Recognition of a cyclic nucleotide-binding domain protein by a minibinder

A phenylalanine stands out from one strand of the target, a cyclic nucleotide-binding domain-containing protein from Comamonadaceae, with nonpolar residues beside it and acidic loops nearby. Its partner is a 64-residue minibinder, altered by swaps that a script chooses. All structures and changes in binding here are computed predictions, not laboratory measurements.

Target: MLHTDPLEITDLRERAARLLMHAAPLAELQFDEALRVIDAMEPVFVRTGLIVMEEGESDDSDYMALVLEGDVRAESGTGVTGEEVVVSMIGPGSLIGEMGLIDGSPRSATCTALTDLKLATLSRGALMGLIQTHPGTAARLLLAISKGLADRLRESNRRLRTLTQVTRAVQRELNATHAINQRLLENGA

Starting binder: SDEARLRATARRYPWLIAFEYAEARARALPPPSGRQSLRDAPRVPLGDPRTVERLYRIYLALRR

A model of the two together, with the target as the first chain:
């Protein structure tokens, strides 16, 4: 039985809508549109320490989540020798898993609950339903998702260019060191 | 009137009730693998206030 006065209860639905609006600033979602998106979503609770999305997973990749409460650690590159892992910290108002929502592609990062999490999840089926019933709202949501994807692509390209430059510089230093060592061995032999 | 109050709260704050249920469910039955699939996570179908009310009663029964 609830002992709490209803006036003391935080309206999580409205809070979720406000968080979605901040996650999608260029989408220009109005509050009633954000509520409509939230109403198409489902609440999910995750205990601290659990992995909620695993990089490379394709069987559970057709959902995205809006973080309502808690913090998430996102790690990518874990399948490469383990020499470089990209880590992002994600908090309330952020979206995770949006690439899988769009096309069902495998998860691009491993997301781990740093705290207990409250998530609002949107399935591809729910997105398709929203496109049919409220296409204007759905279009604005998809613009927000597309903006986030474009930003991630630009960041990924910057990181690739930097890594390539560092790799070439390291190879030049190794080649120079090798040449010096060969000369020293010739003089000492 | 406690029943009426419960029903009114469930109709007005379905997201609150859903998270109370989902948290209790998750703590009662933690996944053994250290992983929680979003597909398999405890959910509350929020479209029907009667369903939300019934799940809240299950949540109260799970609280121990």
């Amino acid at each position: 039985m609830l002992h709490t006065d209803p006036l003391e209860i935080t309206d999580l639905r409205e809070r979720a809508a406000r968080l979605l609006m901040h996650a999608a600033p260029l989408a220009e979602l109005q509050f009633d549109e954000a509520l409509r998106v939230i109403d198409a979503m489902e609440p999910v609770f995750v205990r601290t320490g659990l992995i909620v999305m695993e990089e490379g997973e394709s069987d559970d990749s057709d959902y995205m989540a809006l973080v309502l409460e808690g913090d998430v650690r996102a790690e990518s590159g874990t399948g490469v020798t383990g020499e470089e892992v990209v880590v992002s910290m994600i908090g309330p108002g952020s979206l995770i898993g949006e690439m899988g929502l769009i096309d069902g592609s495998p998860r691009s990062a491993t997301c781990t609950a740093l705290t207990d999490l409250k998530l609002a999840t949107l399935s591809r089926g729910a997105l398709m339903g929203l496109i049919q019933t409220h296409p204007g709202t759905a279009a604005r949501l998809l613009l927000a998702i597309s903006k986030g994807l474009a930003d991630r692509l630009r960041e990924s390209n910057r990181r690739l260019r930097t890594l390539t430059q560092v790799t070439r510089a390291v190879q030049r230093e190794l080649n120079a060191t090798h040449a010096i060592n060969q000369r020293l061995l010739e003089n000492g032999a | 009137s406690d029943e009426a109050r419960l029903r009114a709260t469930a109709r007005r704050y379905p997201w609150l009730i859903a998270f109370e249920y989902a948290e209790a469910r998750a703590r009662a039955l933690p996944p053994p693998s250290g992983r929680q699939s979003l597909r398999d996570a405890p959910r509350v179908p929020l479209g029907d206030p009667r369903t939300v009310e019934r799940l809240y009663r299950i949540y109260l029964a799970l609280r121990r």

That phenylalanine, Phe45, follows Glu42, Pro43 and Val44 on the target strand. The binder's second helix lies over this stretch, while the loop after it pairs backbones with target Ile51 and reaches target Asp60.

Step 1. Glu20→Arg reverses a charge on the second helix, at a position with no steady target contact. The mutant's predicted classification is affinity-neutral, and the starting design stays. Arg20 only grazes target Glu8, so neither charge seems to contribute much here.

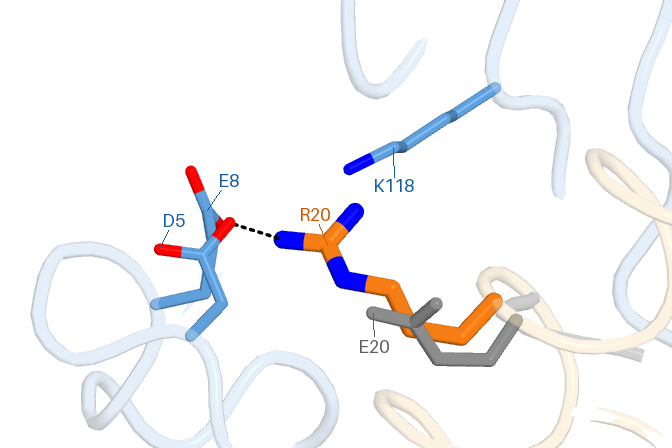
Glu20→Arg near target Asp5, Glu8 and Lys118, with the old side chain gray, the new one orange and target residues blue. Here and below, any dashes link polar atoms that lie close in one sampled model; the discussion ignores those that don't recur across predictions.

Step 2. Ala18→Leu enlarges a helix residue resting on target Pro43. The computed binding call is a loss, and the swap is dropped. Leu18 gains no partner beyond that proline, while binder Tyr56 leaves target Leu2. The extra bulk may shift the helix slightly.

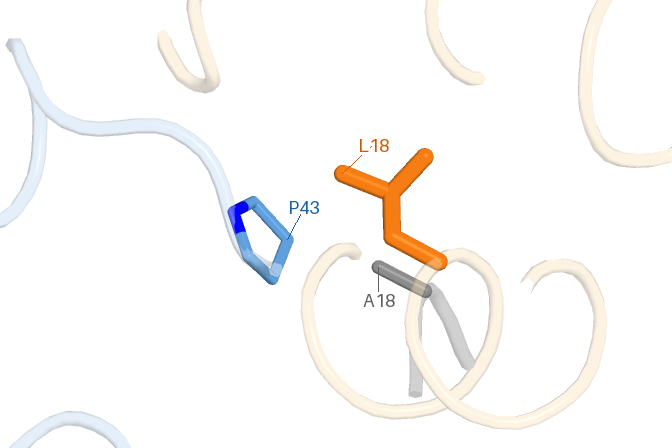
Ala18→Leu beside target Pro43.

Step 3. Tyr13→Pro/Leu16→Trp/Glu23→Ile/Arg39→Lys alters the helix and its flanking loops. Tyr13 touches target Pro6, Ile9 and Asp11; Leu16 meets target Ile9; Glu23 lies on target Phe45; and Arg39 forms salt bridges with target Asp60 and Asp62. With these swaps in place, the binder is predicted to fall far short of the best design so far. No reliable bound arrangement emerges, so the failure cannot be traced to any one swap.

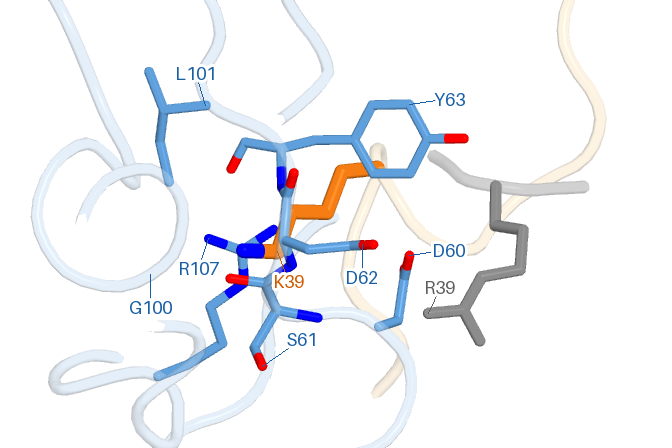
Arg39→Lys, laid onto the earlier design's pose, near target Asp60, Asp62, Tyr63 and Arg107.

Step 4. Pro45→Arg replaces a binder loop residue with no lasting target contact. The mutant is classed as affinity-enhancing in the prediction and becomes the best design so far. Arg45 lies against target Glu42 and forms a salt bridge with it, and the backbone of binder Leu38 gains a hydrogen bond to target Tyr63, although some contacts elsewhere lapse. The charge pair plausibly helps, as may freeing the loop from proline's constraint.

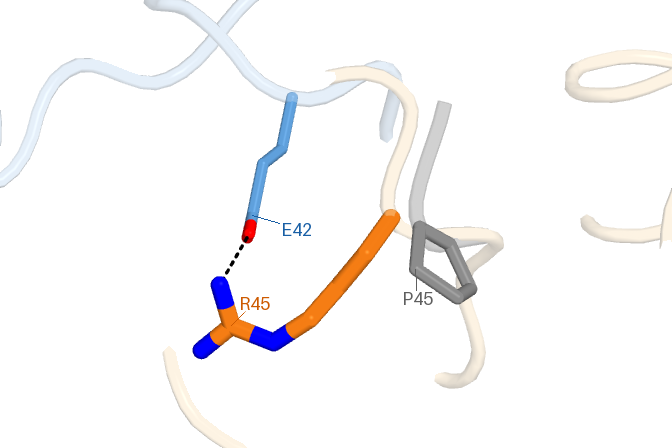
Pro45→Arg beside target Glu42.

Step 5. Phe19→Asp/Ala26→Asp/Gly34→Lys/Ala41→Phe changes both helix and loop. Phe19 nestles among target Leu12, Pro43, Val44, Leu68 and Lys118; Ala26 meets target Phe45; Gly34 pairs backbones with target Ile51; and Ala41 brushes target Val44. The computed binding call is a large loss, and the set is discarded. The binder cannot be placed with confidence. Carboxylates facing nonpolar surface are a likely cause, though no swap is isolated.

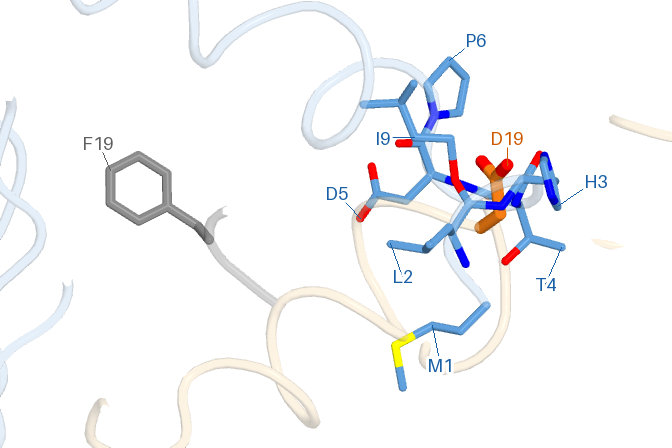
Phe19→Asp, laid onto the earlier design's pose, with target residues including Leu2, Pro6 and Ile9.

Step 6. Glu23→Leu removes a helix charge that lies on target Phe45, close to the like charge of target Asp116. With it in place, the binder is predicted to underperform the best design so far by a wide margin. Leu23 keeps the ring contact, joined by binder Phe19 and Ala22, but binder Arg27 loses its salt bridge to target Asp116. The glutamate may help to position or offset nearby positive charges, a role that added nonpolar contact cannot fill.

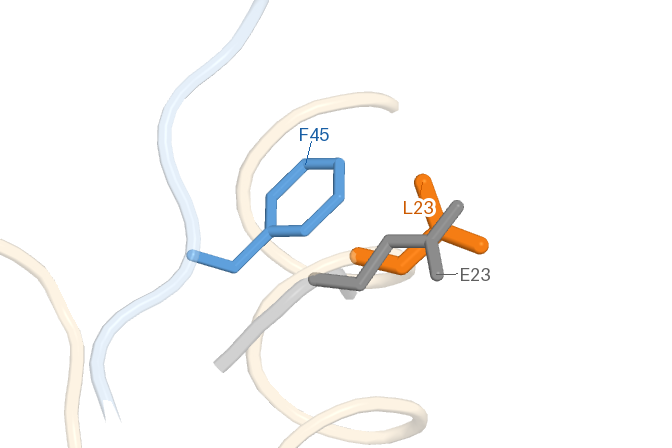
Glu23→Leu beside target Phe45.

Step 7. Leu16→Thr puts a small polar residue near the start of the helix, where leucine leans on target Ile9. The predicted classification is affinity-enhancing, and the swap is carried forward with Arg45. Thr16 hydrogen-bonds to target Asp11 through both backbone and side chain, and to the backbone of target Leu12. Binder Pro14 and Trp15 also engage that aspartate, and binder Tyr13 bonds to the backbone of target Ile9. The aspartate appears to cap the helix, whose first turn offers free amide groups.

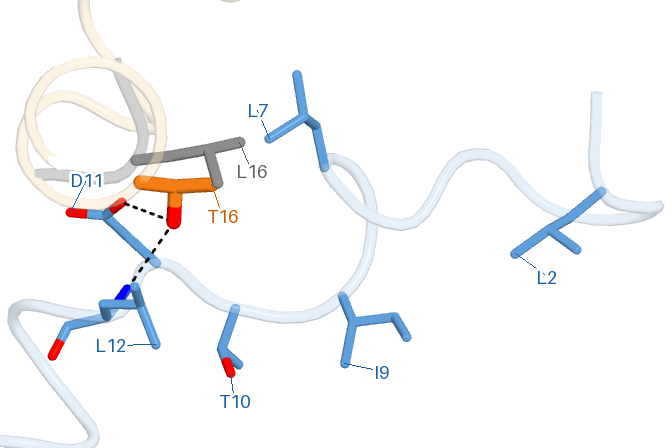
Leu16→Thr among target Ile9, Thr10, Asp11 and Leu12.

Step 8. Thr16→Leu/Glu20→Ala/Leu29→Ala/Arg45→Pro replaces the residues newly paired with target Asp11 and Glu42, and trims two that lack steady contacts. The computed binding call is a loss, so Thr16 and Arg45 stay. Leu16 returns to target Ile9, the hydrogen bonds around target Asp11 disappear, and Pro45 holds nothing. Undoing the earlier gains probably accounts for the result, though the alanines are not tested separately.

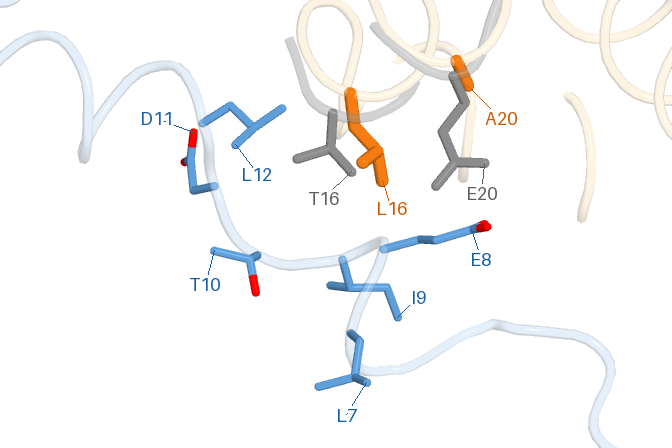
Thr16→Leu/Glu20→Ala near target Glu8, Ile9, Asp11 and Leu12.

Step 9. Glu23→Ala shortens the glutamate that rests on target Phe45. With this swap, the binder is expected to underperform the best design so far. Ala23 still reaches the ring, but binder Tyr13, Pro14 and Trp15 lose the contacts gained in step 7. Since small and large nonpolar replacements both fare worse, the carboxylate itself seems useful, despite the nearby target Asp116.

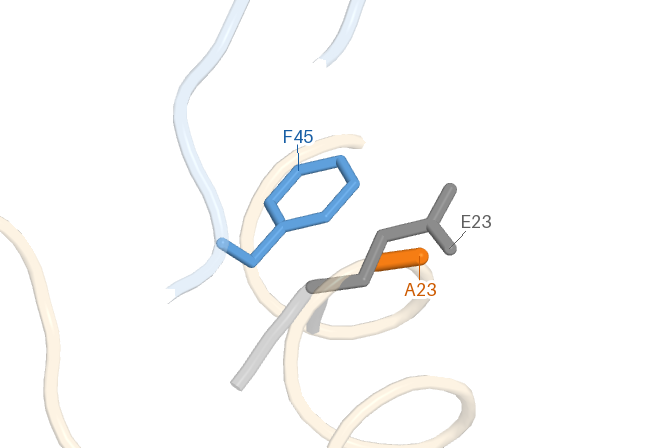
Glu23→Ala beside target Phe45.

Step 10. Pro42→Leu exchanges a binder loop proline that makes no regular contact with the target. The mutant's predicted classification is affinity-reducing, and proline stays. Leu42 merely skims target Val44 and Phe45, and the contacts do not explain the decline. The proline may help to shape the loop.

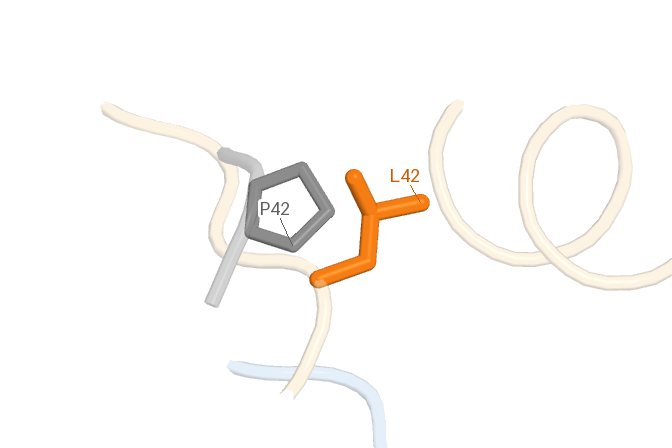
Pro42→Leu, with no target residue near enough to be drawn.

Step 11. Ala41→Leu enlarges the loop residue that brushes target Val44. The modelled binding call is a loss, and alanine is retained. Leu41 sits more fully on that valine, but binder Gln36 leaves target Val46, and binder Leu38 loses its contact with target Thr121 and its backbone bond to target Tyr63. The larger side chain seems to displace its neighbours along the loop.

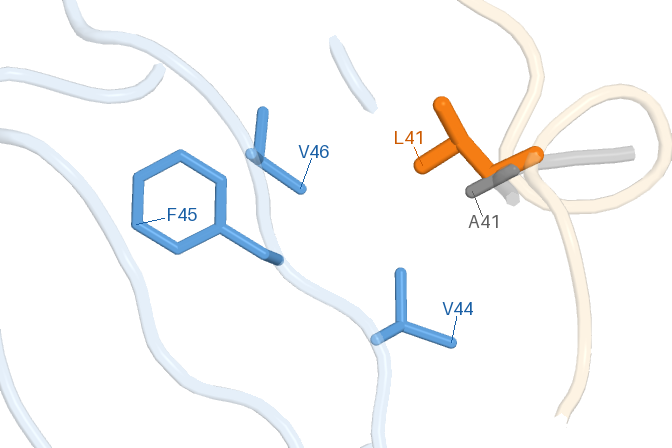
Ala41→Leu beside target Val44, Phe45 and Val46.

Step 12. Phe19→Tyr/Arg27→Leu/Arg39→Phe/Leu46→Val alters the ring lodged by target Leu68, the arginines paired with target Asp116, Asp60 and Asp62, and a loop leucine on target Pro43. With these swaps in place, the binder is predicted to trail the best design so far. Tyr19 keeps the ring's contacts and bonds to the backbone of target Leu119, and Val46 still meets target Pro43. Phe39 lies on target Asp60 and Tyr63, while Leu27 loses touch. The missing salt bridges may outweigh the new hydrogen bond, but the effects cannot be separated.

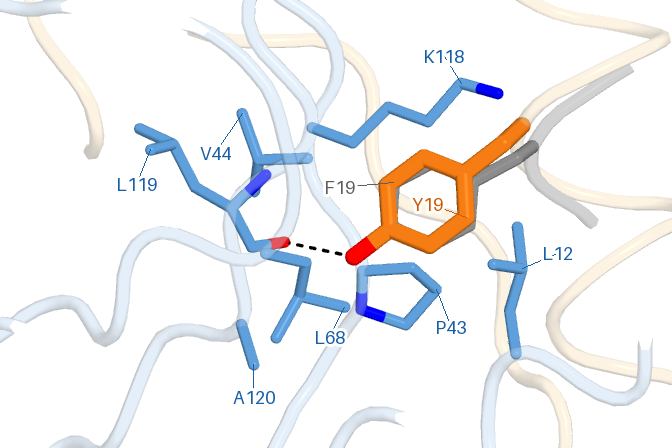
Phe19→Tyr among target Leu12, Pro43, Val44, Leu68, Lys118 and Leu119.

Step 13. Leu38→Phe enlarges a loop residue seated among target Val52, Tyr63, Leu119 and Thr121. The prediction classes the mutant as affinity-reducing, and leucine stays. The ring trades target Leu119 for Val44, while binder Arg39 and Arg43 no longer lie against target Asp60 and Glu42, respectively. This hollow probably suits a branched aliphatic group better than a flat ring.

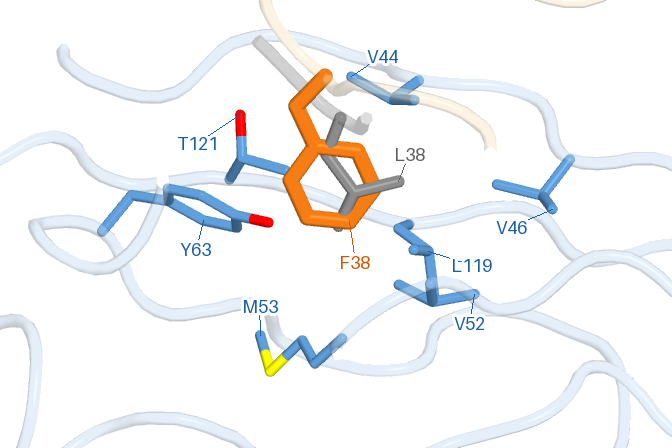
Leu38→Phe among target Val44, Val52, Tyr63, Leu119 and Thr121.

Step 14. Thr16→Leu/Leu29→Ala/Ser37→Pro/Arg45→Pro again removes the partners of target Asp11 and Glu42 and trims the uninvolved Leu29, now also replacing a serine hydrogen-bonded to target Asp60. The computed binding call is a loss, and nothing is kept. Leu16 touches target Leu2, Ile9 and Leu12, Pro37 makes only glancing contacts, and Pro45 has no steady partner. As in step 8, nonpolar contact seems a poor exchange for the polar links.

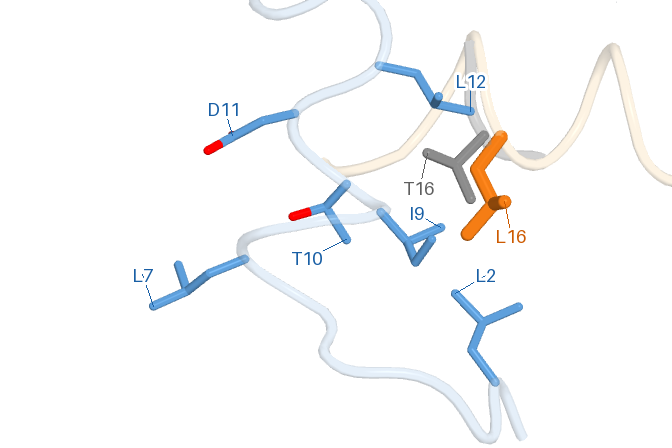
Thr16→Leu near target Leu2, Ile9, Asp11 and Leu12.

Step 15. Glu20→Arg/Ala22→Leu/Pro31→Arg/Gly34→Arg spans helix and loop. Glu20 has no steady partner, Ala22 grazes target Phe45, Pro31 rests on target Leu50, and Gly34 pairs backbones with target Ile51. With these swaps in place, the binder is predicted to outperform the best design so far, and all are kept. Arg34 preserves the backbone pairing, lies along target Ile51 and forms a salt bridge with target Glu54. Leu22 reaches target Pro43, and Arg31 bonds to the backbone of target Thr48. Against this, Arg20 and Arg31 approach the like charges of target Lys118 and Arg47, and binder Arg45 loses its salt bridge. The added contacts presumably outweigh these costs, but no single swap can take the credit; Glu20→Arg alone makes little difference in step 1.

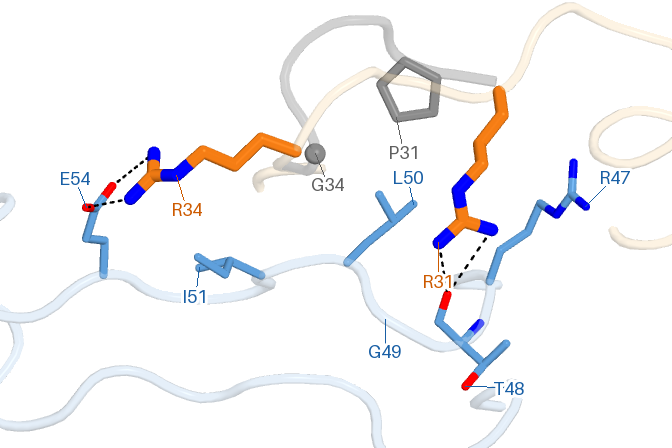
Gly34→Arg/Pro31→Arg near target Arg47, Thr48, Leu50, Ile51 and Glu54.

The best design overall is that of step 15, carrying Leu16→Thr/Glu20→Arg/Ala22→Leu/Pro31→Arg/Gly34→Arg/Pro45→Arg. It is predicted to bind far better than the starting design, and its interface is modelled with confidence.

Final binder: SDEARLRATARRYPWTIAFRYLEARARALPRPSRRQSLRDAPRVRLGDPRTVERLYRIYLALRR

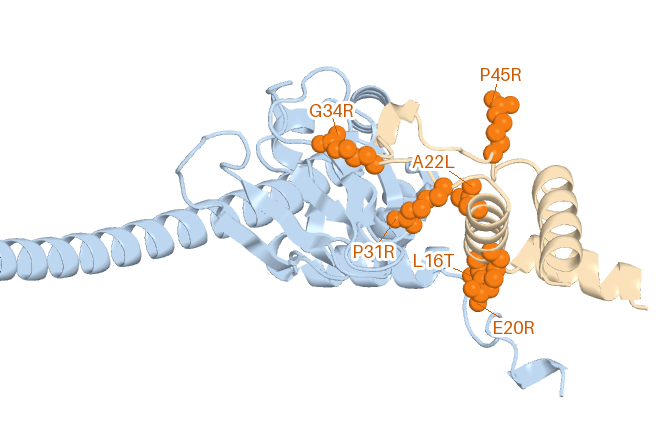
The whole final complex, with the target pale blue, the binder pale orange and side chains that differ from the start as orange spheres.

For this target, the predictions favor a nonpolar core bordered by specific polar links. On the binder's helix, the aromatic Trp15 and Phe19 cover target Leu12, Pro43 and Leu68, though neither is varied alone. Threonine is preferred to leucine at position 16, where it hydrogen-bonds to target Asp11. Glutamate is favored at 23, over target Phe45, with Arg27 nearby to pair with target Asp116.

In the binder's loop, the favored design pairs the backbone at 34 and 36 with target Ile51, seats Leu38 by target Val52 and Tyr63, and offers arginines at 34, 35 and 43 to the target's acidic residues. Arginine is also preferred to proline at 45, although its salt bridge does not persist. The predictions argue against extra bulk at binder positions 18, 38 and 41, nonpolar replacements for Glu23, and leucine in place of Pro42. Less certainly, since the evidence comes from combined swaps, they discourage acidic residues at 19 and 26 and the removal of Arg27 and Arg39.